# Shaping a minibinder for an HTH crp-type protein

A tryptophan on a β-strand marks the site considered here, on an HTH crp-type domain-containing protein from Hyphomicrobiales. Its partner is a 64-residue minibinder. Every structure and binding effect described below comes from computation, and none was measured in a laboratory.

Target sequence: MVRRYKTLADGRRQILGFSIPGDWIASSLGEEFSFSADAVDAVRAYSFTRDSVIALLVGQPEVLARFHDLAHAELAAAEEHMLLLGRRRSEEKIACFLLTMRERWARLGKRSVTVHLPMCRRDIADYLGVSMETVSRTLARFARDGIILLVPEGVRLLDTGSLEQLSGLEVSTK

Starting binder sequence: MILITNPSDDDDAAEEDIESLSGVTAEIFRAFLDDGDYEELQFKKDDNGKVKLVKKKKKKKKKK

Predicted structure:
């Protein structure tokens, strides 16, 4: 897993996202990286130069179309993150995070009773725009209410129906 | 551009990695493997829990 972030002038960090296997990290073509990235745990990566990317796209219109699809999906994910940051309550943010991470791992075929969370509590807080104390308190409440089980490698979802309601993403009535 | 894949101890795992991928990601990766220059990077966690680069390997596109 790779975390992507920006640091404010006062030293506060905003995590832009977590990149997992199968994810691309695009740099801006023709300019410097607008963000920082580092690995949270063991990872393999393939780095392609800007010149190689440009040369390939010019020569292969079908690959350019795939890049457009990729860029569109990344923009949609960023818009959902902006909605979460600006409008979700702290409890909703944390519930959304757990459900989204489960789905992302499931799409990779990683079927575990545990949602893998290799990042620390601080990283989760800086991604969701809440305090670390809020993350810890909310997770403890979810555990106390029997919604989740906290384990060393992540979180086991016990009552996904309650977690979906807490997320405010969708009421499972339709 | 950087593609994130699963950690492995094997060198030259690009064909194995592409087989684990699907859709848009796999199509893009295949195109770059065939015609692009790239670097393969491996990061591992040490005994102190710090993540560091343990391998960096340059690849050149095949000559025809």
């Amino acid at each position: 897993m790779v975390r992507r972030y920006k640091t404010l002038a006062d030293g506060r960090r905003q995590i832009l996202g977590f990149s997992i296997p199968g994810d691309w990290i695009a740099s801006s073509l023709g300019e410097e990286f607008s963000f920082s990235a580092d690995a949270v745990d063991a990872v393999r990566a393939y780095s392609f130069t800007r010149d190689s990317v440009i040369a390939l796209l010019v020569g292969q219109p079908e690959v350019l179309a795939r890049f457009h699809d990729l860029a569109h999906a990344e923009l949609a994910a960023a818009e959902e993150h902006m909605l979460l940051l600006g409008r979700r309550r702290s409890e909703e943010k944390i519930a959304c995070f757990l459900l989204t991470m489960r789905e992302r791992w499931a799409r990779l075929g990683k079927r575990s009773v545990t949602v893998h969370l290799p990042m620390c509590r601080r990283d989760i807080a800086d991604y969701l725009g809440v305090s670390m104390e809020t993350v810890s308190r909310t997770l403890a409440r979810f555990a106390r209410d029997g919604i989740i089980l906290l384990v060393p490698e992540g979180v086991r979802l016990l009552d996904t129906g309650s977690l979906e309601q807490l997320s405010g993403l969708e009421v499972s009535t339709k | 551009m950087i593609l994130i894949t699963n950690p492995s101890d094997d060198d030259d795992a690009a064909e194995e990695d592409i087989e684990s991928l699907s859709g848009v990601t796999a199509e893009i990766f295949r195109a770059f493997l065939d015609d692009g220059d790239y670097e393969e990077l491996q990061f591992k966690k040490d005994d102190n829990g710090k993540v560091k680069l343990v391998k960096k390997k340059k690849k050149k596109k095949k000559k025809k």

That tryptophan is the target's W24. The binder's second helix covers it, together with target F48, V53 and L56. The binder's first and second strands form backbone hydrogen bonds with target strands, while its first helix lies against target R44 and Y46. Each mutant is built on the current lead, initially the starting design, and compared with it.

## The helices and the face around R44 and Y46

Binder T25 rests against target G22 and W24 and hydrogen-bonds to the G22 backbone. With T25S, does the binder hold on any differently? Not really; predicted binding is about the same, and the change is not kept. Serine preserves the bond to G22 and trades the packing for a hydrogen bond to W24, perhaps an even exchange.

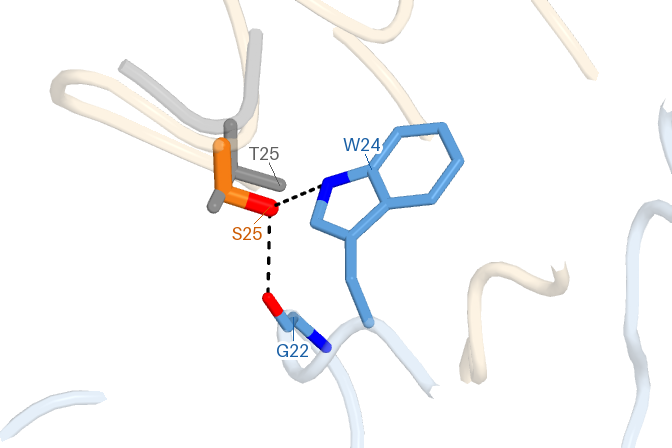
T25S is shown with the old side chain in gray, the new one in orange, and target G22 and W24 in blue. In every panel, a dashed line is a polar contact in that particular model; the text counts only contacts that most of the models share.

Binder E40 touches target R44 and Y46 and forms a salt bridge with the arginine. Would you agree that E40I makes a better binder? The prediction puts it about level, so the current lead stays. Isoleucine touches Y46, as binder L33 now does, and this nonpolar contact may offset the lost salt bridge.

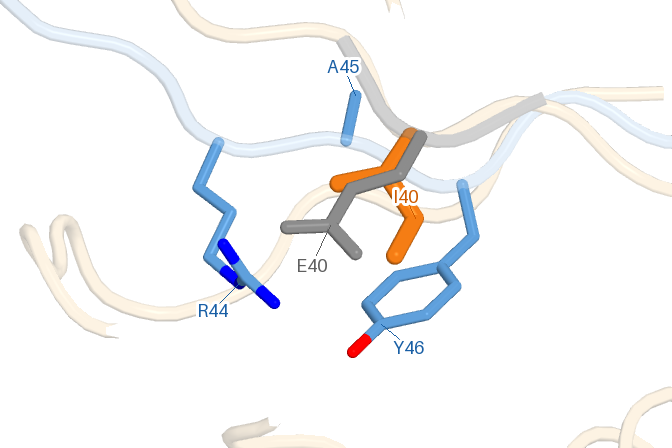
E40I is shown beside target R44, A45 and Y46.

In the first helix, binder A14 meets target Y46 through packing and a backbone hydrogen bond. What does A14F do to binding? Essentially nothing, as computed, and alanine stays. Phenylalanine touches Y46 without the hydrogen bond, while bonds to target R44 shift from binder S8 and D10 to T5 and N6, suggesting rearrangement without net gain.

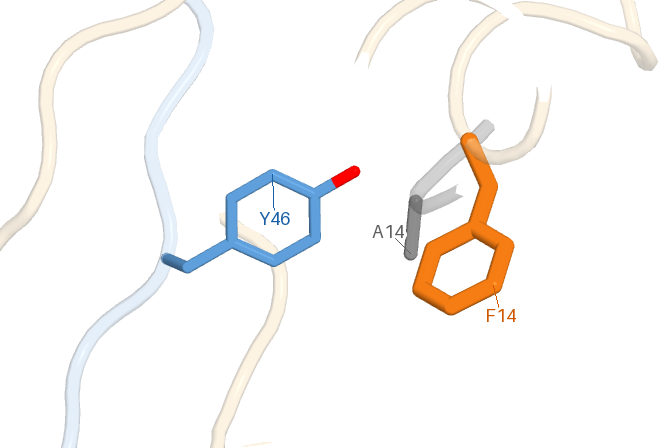
A14F is shown against target Y46.

Binder V24, in the second helix, leans on target R66. Might V24H bind more poorly? No, similar binding is expected, and the current lead is unchanged. Histidine reaches target D69 as well as R66, but the added contact apparently counts for little.

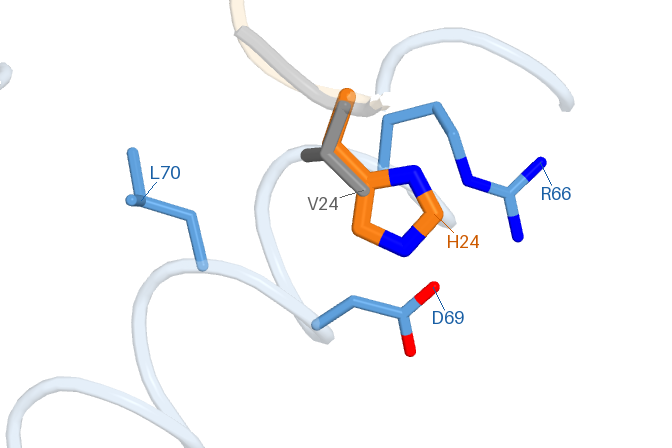
V24H is shown near target R66, D69 and L70.

## The paired strands and their loops

Binder I4 nestles among target V2, I20, P21, I25 and V43, its backbone bonded to G22 and D23. Binder L41 pairs with target A45, and binder F43 pairs with target V43 while touching it and A39. Would I4W/L41Y/F43L help or hurt? It is predicted to hurt greatly and is dropped. The mutant cannot be placed reliably on the target. Tryptophan may be too large for the space around position 4, though the other changes could share the blame.

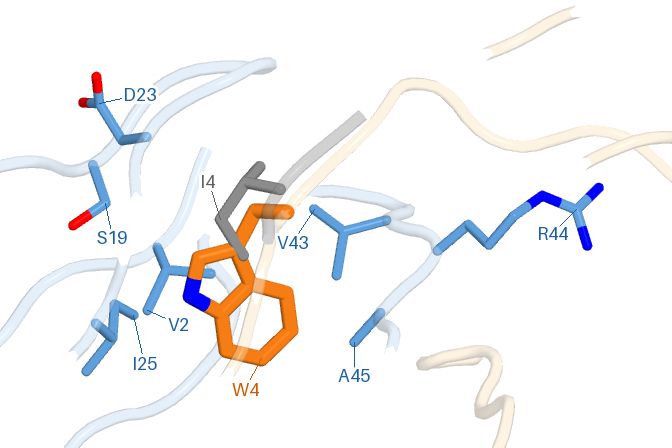
I4W is shown among target V2, S19, D23, I25, V43, R44 and A45.

Binder L21 grazes target G22, binder Y38 lies on target Y46 and F48, and binder E39 pairs with the backbone of target S47. Does L21W/Y38D/E39M alter the binder's grip? Yes, the modelled grip weakens, and the mutant is set aside. The tryptophan reaches target P21 and G22, and methionine keeps the backbone pairing, but aspartate retains only F48. Putting a charge in place of a ring beside aromatic residues is a plausible cost, although it is not tested alone.

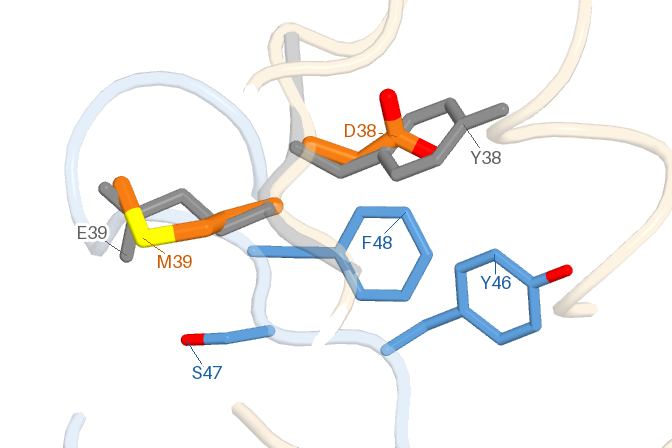
Y38D and E39M are shown with target Y46, S47 and F48.

Binder Q42 sits against target R44. Suppose someone claims that Q42L binds better: do you agree? The prediction does, and this mutant becomes the current lead. Leucine still touches R44, now joined by binder A13, while the arginine loses polar bonds to binder S8, D10 and D17. Arginine has a hydrocarbon stem beneath its charged tip, which leucine probably suits better than glutamine does.

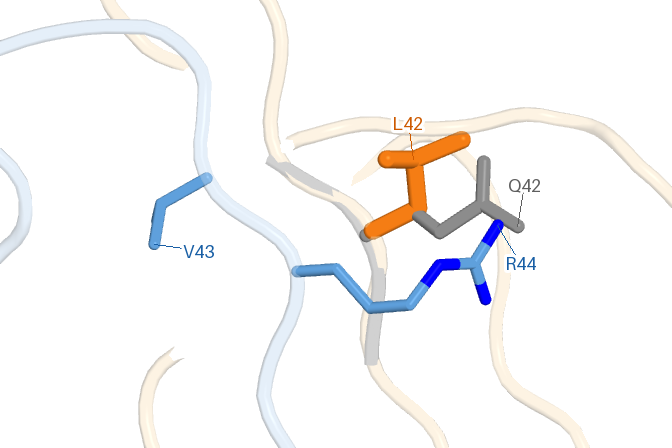
Q42L is shown beside target V43 and R44.

Binder M1 touches target W24, V53 and F67, binder T5 bonds to the backbone of target R44 and touches Y46, and binder N6 meets target P21. What follows from M1L/T5W/N6W? Computed binding weakens, so the changes are discarded. Leucine keeps methionine's partners, binder W5 adds target P21 and G22, and binder W6 reaches target W105, L108 and K110. However, binder I4 loses target V43, so the bulky rings may disturb the existing fit.

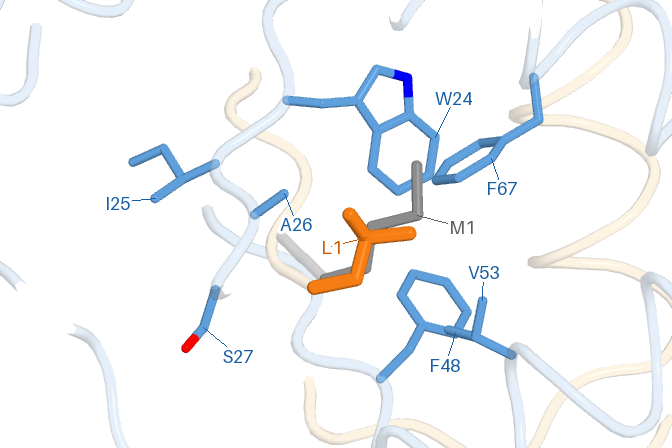
M1L is shown with target residues including W24, A26, F48, V53 and F67.

Binder D37 hydrogen-bonds through its backbone to target S52, binder Y38 covers target Y46 and F48, and binder F43 covers target A39 and V43. Should we expect poorer binding from D37E/Y38Q/F43L? Yes, far poorer binding is predicted, and the current lead stands. No dependable bound arrangement emerges. Losing the aromatic rings may be responsible, since earlier mutants lacking either also fared badly, but none isolates the effect.

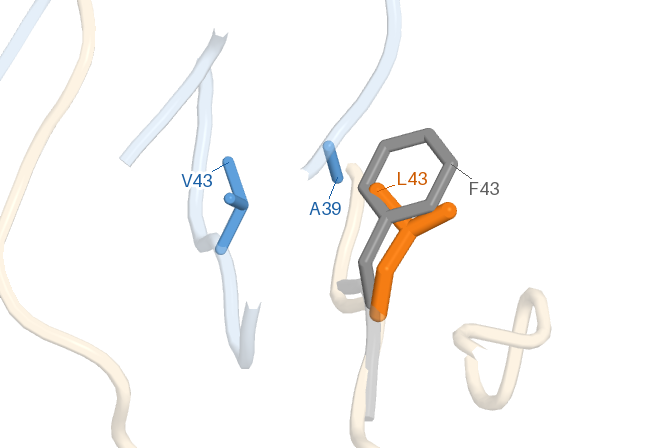
F43L is shown next to target A39 and V43.

Would F43Y, at that same contact with target A39 and V43, help or hurt? Neither, according to the prediction, so it is not adopted on its own. Tyrosine preserves both the packing and the backbone bond to V43, suggesting that the ring does the same job with or without a hydroxyl.

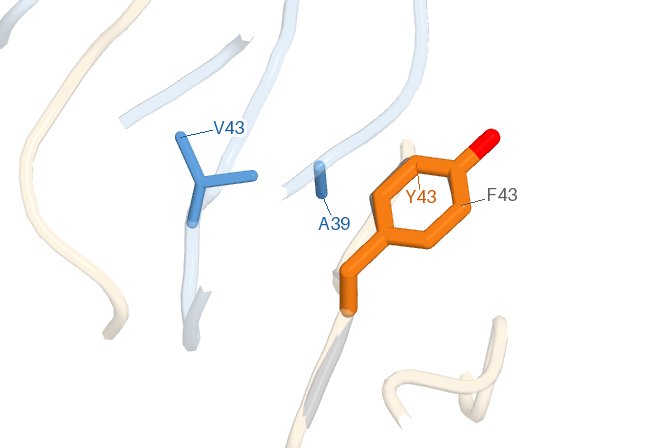
F43Y is shown next to target A39 and V43.

Farther along the second strand, binder K45 touches target D41. If we swap in K45P, does the hold change? Not appreciably in the computed result, and lysine remains. Proline touches target A42 instead. It may be tolerated because it lies beyond the stretch that pairs with the target's backbone.

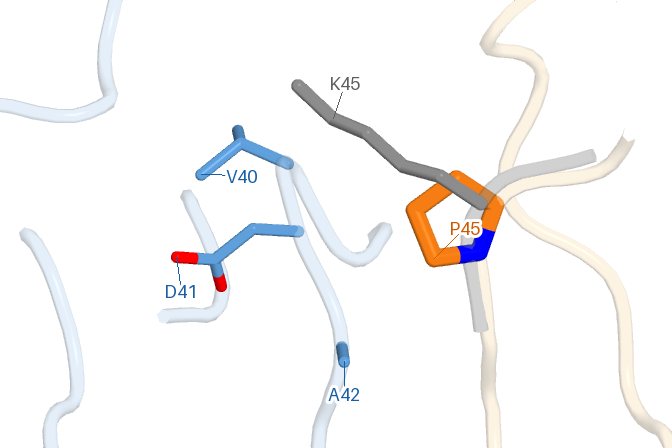
K45P is shown near target V40, D41 and A42.

Binder N6 rests on target P21 from a loop. Is it fair to call N6H a better binder? No, it is predicted to be about equal and is left behind. Histidine keeps the P21 contact, and a hydrogen bond appears elsewhere between binder D35 and target Q60, with no evident benefit.

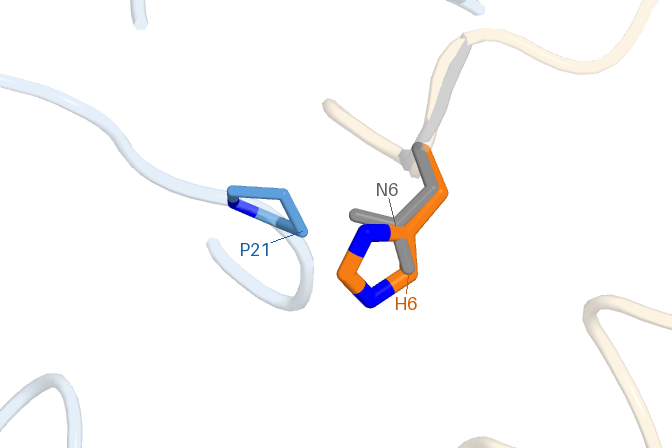
N6H is shown against target P21.

## The W24 patch and the strands beside it

Binder I28 touches target W24, R66 and L70. Binder E40 still forms its salt bridge with target R44 and touches Y46, and binder F43 lies on target A39 and V43. What effect does I28L/E40V/F43Y have? Predicted binding strengthens, and all three changes join Q42L in the current lead.

Leucine adds target F67 to the old contacts, valine lies against R44 and Y46, and tyrosine keeps phenylalanine's partners. Binder L33 also gains target Y46 and F48. Better nonpolar packing is a reasonable explanation. F43Y alone made little difference, which points toward the other changes or the combination, without singling one out.

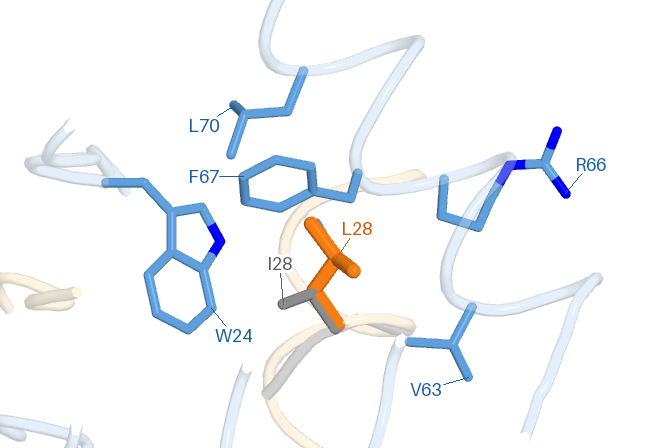
I28L is shown among target W24, V63, R66, F67 and L70.

Binder E39 meets the target only through its backbone pairing with S47. Might E39L bind less well? Yes, much weaker binding is expected, so glutamate stays. The mutant has no trustworthy placement on the target, and the old contacts do not explain why. The charge may matter, as the earlier mutant containing E39M also lost ground, but that is conjecture.

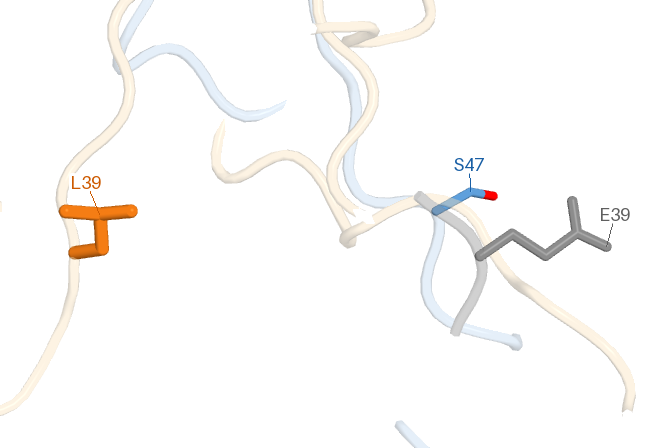
E39L is shown near target S47, with the mutant laid onto the earlier design's pose.

Binder L3 touches target G22 and W24, binder I4 sits among target V2, I20, P21, I25 and V43, and binder F32 covers target W24, F48, V53 and L56. Would L3R/I4V/F32W strengthen or harm the interaction? The prediction is harm, and the mutant is dropped. Arginine adds a hydrogen bond to the G22 backbone and tryptophan reaches target L57 and F67, but valine loses P21 and V43. An underfilled pocket or a charge beside W24 could outweigh the gains.

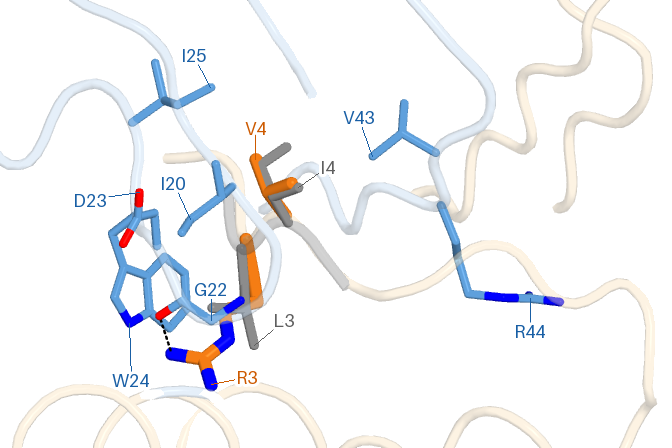
I4V and L3R are shown with target I20, G22, D23, W24, I25, V43 and R44.

Binder G36, in the loop after the second helix, only brushes target S52. Does the binder hold on differently with G36L? Yes, it is predicted to hold on better, and this becomes the current lead. Leucine settles against target F48, S52, V53 and L56. Binder L33 loses its contacts with target Y46 and F48, and binder D37 its backbone bond to target T49, but covering this largely nonpolar patch seems to be worth more.

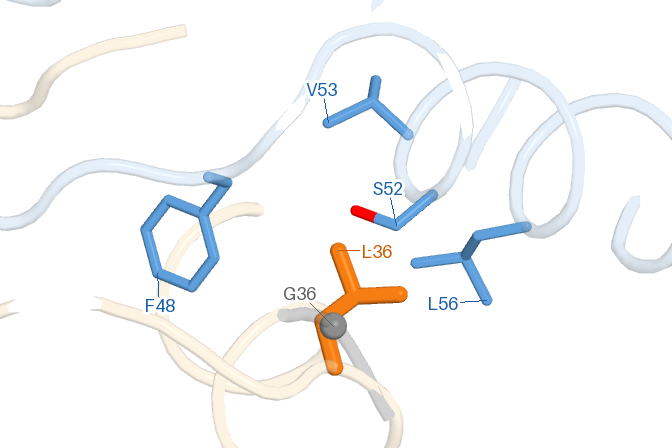
G36L is shown against target F48, S52, V53 and L56.

Besides touching target G22 and W24, binder L3 pairs with the backbone of target Y46. Would you agree that L3P improves binding? The computed result disagrees: it is far worse, and leucine stays. Proline touches target W24, Y46 and F48 and retains a backbone bond to Y46, but binder I2, T5 and A14 lose contacts. Proline has no amide hydrogen and restricts the backbone, so it probably distorts this paired strand.

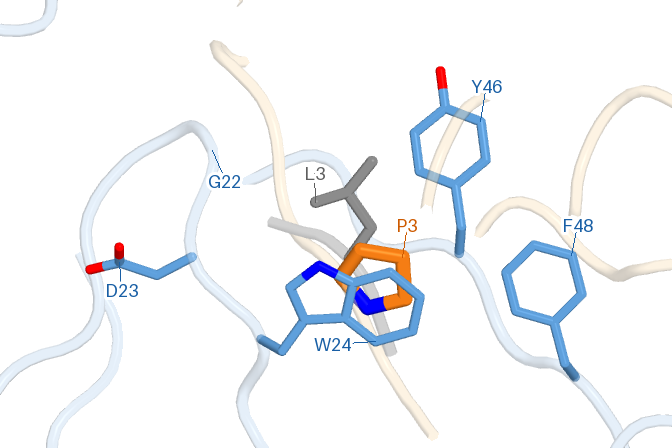
L3P is shown with target G22, D23, W24, Y46 and F48.

## The whole interface

The best design overall carries I28L/G36L/E40V/Q42L/F43Y. It is predicted to bind far better than the starting design, and its interface is modelled with confidence.

Final binder sequence: MILITNPSDDDDAAEEDIESLSGVTAELFRAFLDDLDYEVLLYKKDDNGKVKLVKKKKKKKKKK

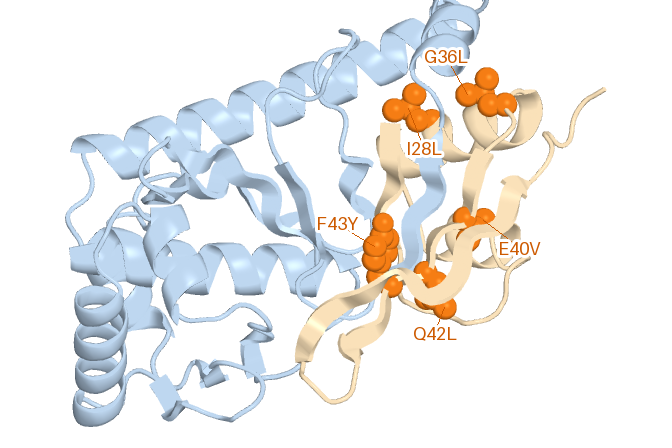
The final complex is shown with the target in pale blue, the binder in pale orange, and side chains that differ from the start as orange spheres.

The predictions favor a binder whose strands pair with the target's backbone through positions 1 to 5 and positions 39, 41 and 43. On the first strand, they favor keeping leucine at 3 beside target W24, and isoleucine at 4 in the pocket around target I20, I25 and V43.

Around that framework, they favor medium-sized nonpolar side chains. The clearest cases, each tested alone, are leucine at 36 against target F48, V53 and L56, and leucine at 42 against target R44. Leucine at 28 and valine at 40 are supported as part of a combination. The best design also keeps aromatic rings at 29, 32 and 38 over the target's aromatic residues, and at 43, where phenylalanine and tyrosine serve about equally.

The predictions argue most directly against proline at 3 and leucine at 39. With less certainty, because the changes came in groups, they discourage resizing position 4, placing a charge at 3 or 38, removing the rings at 38 and 43, and crowding positions 5 and 6 with tryptophan.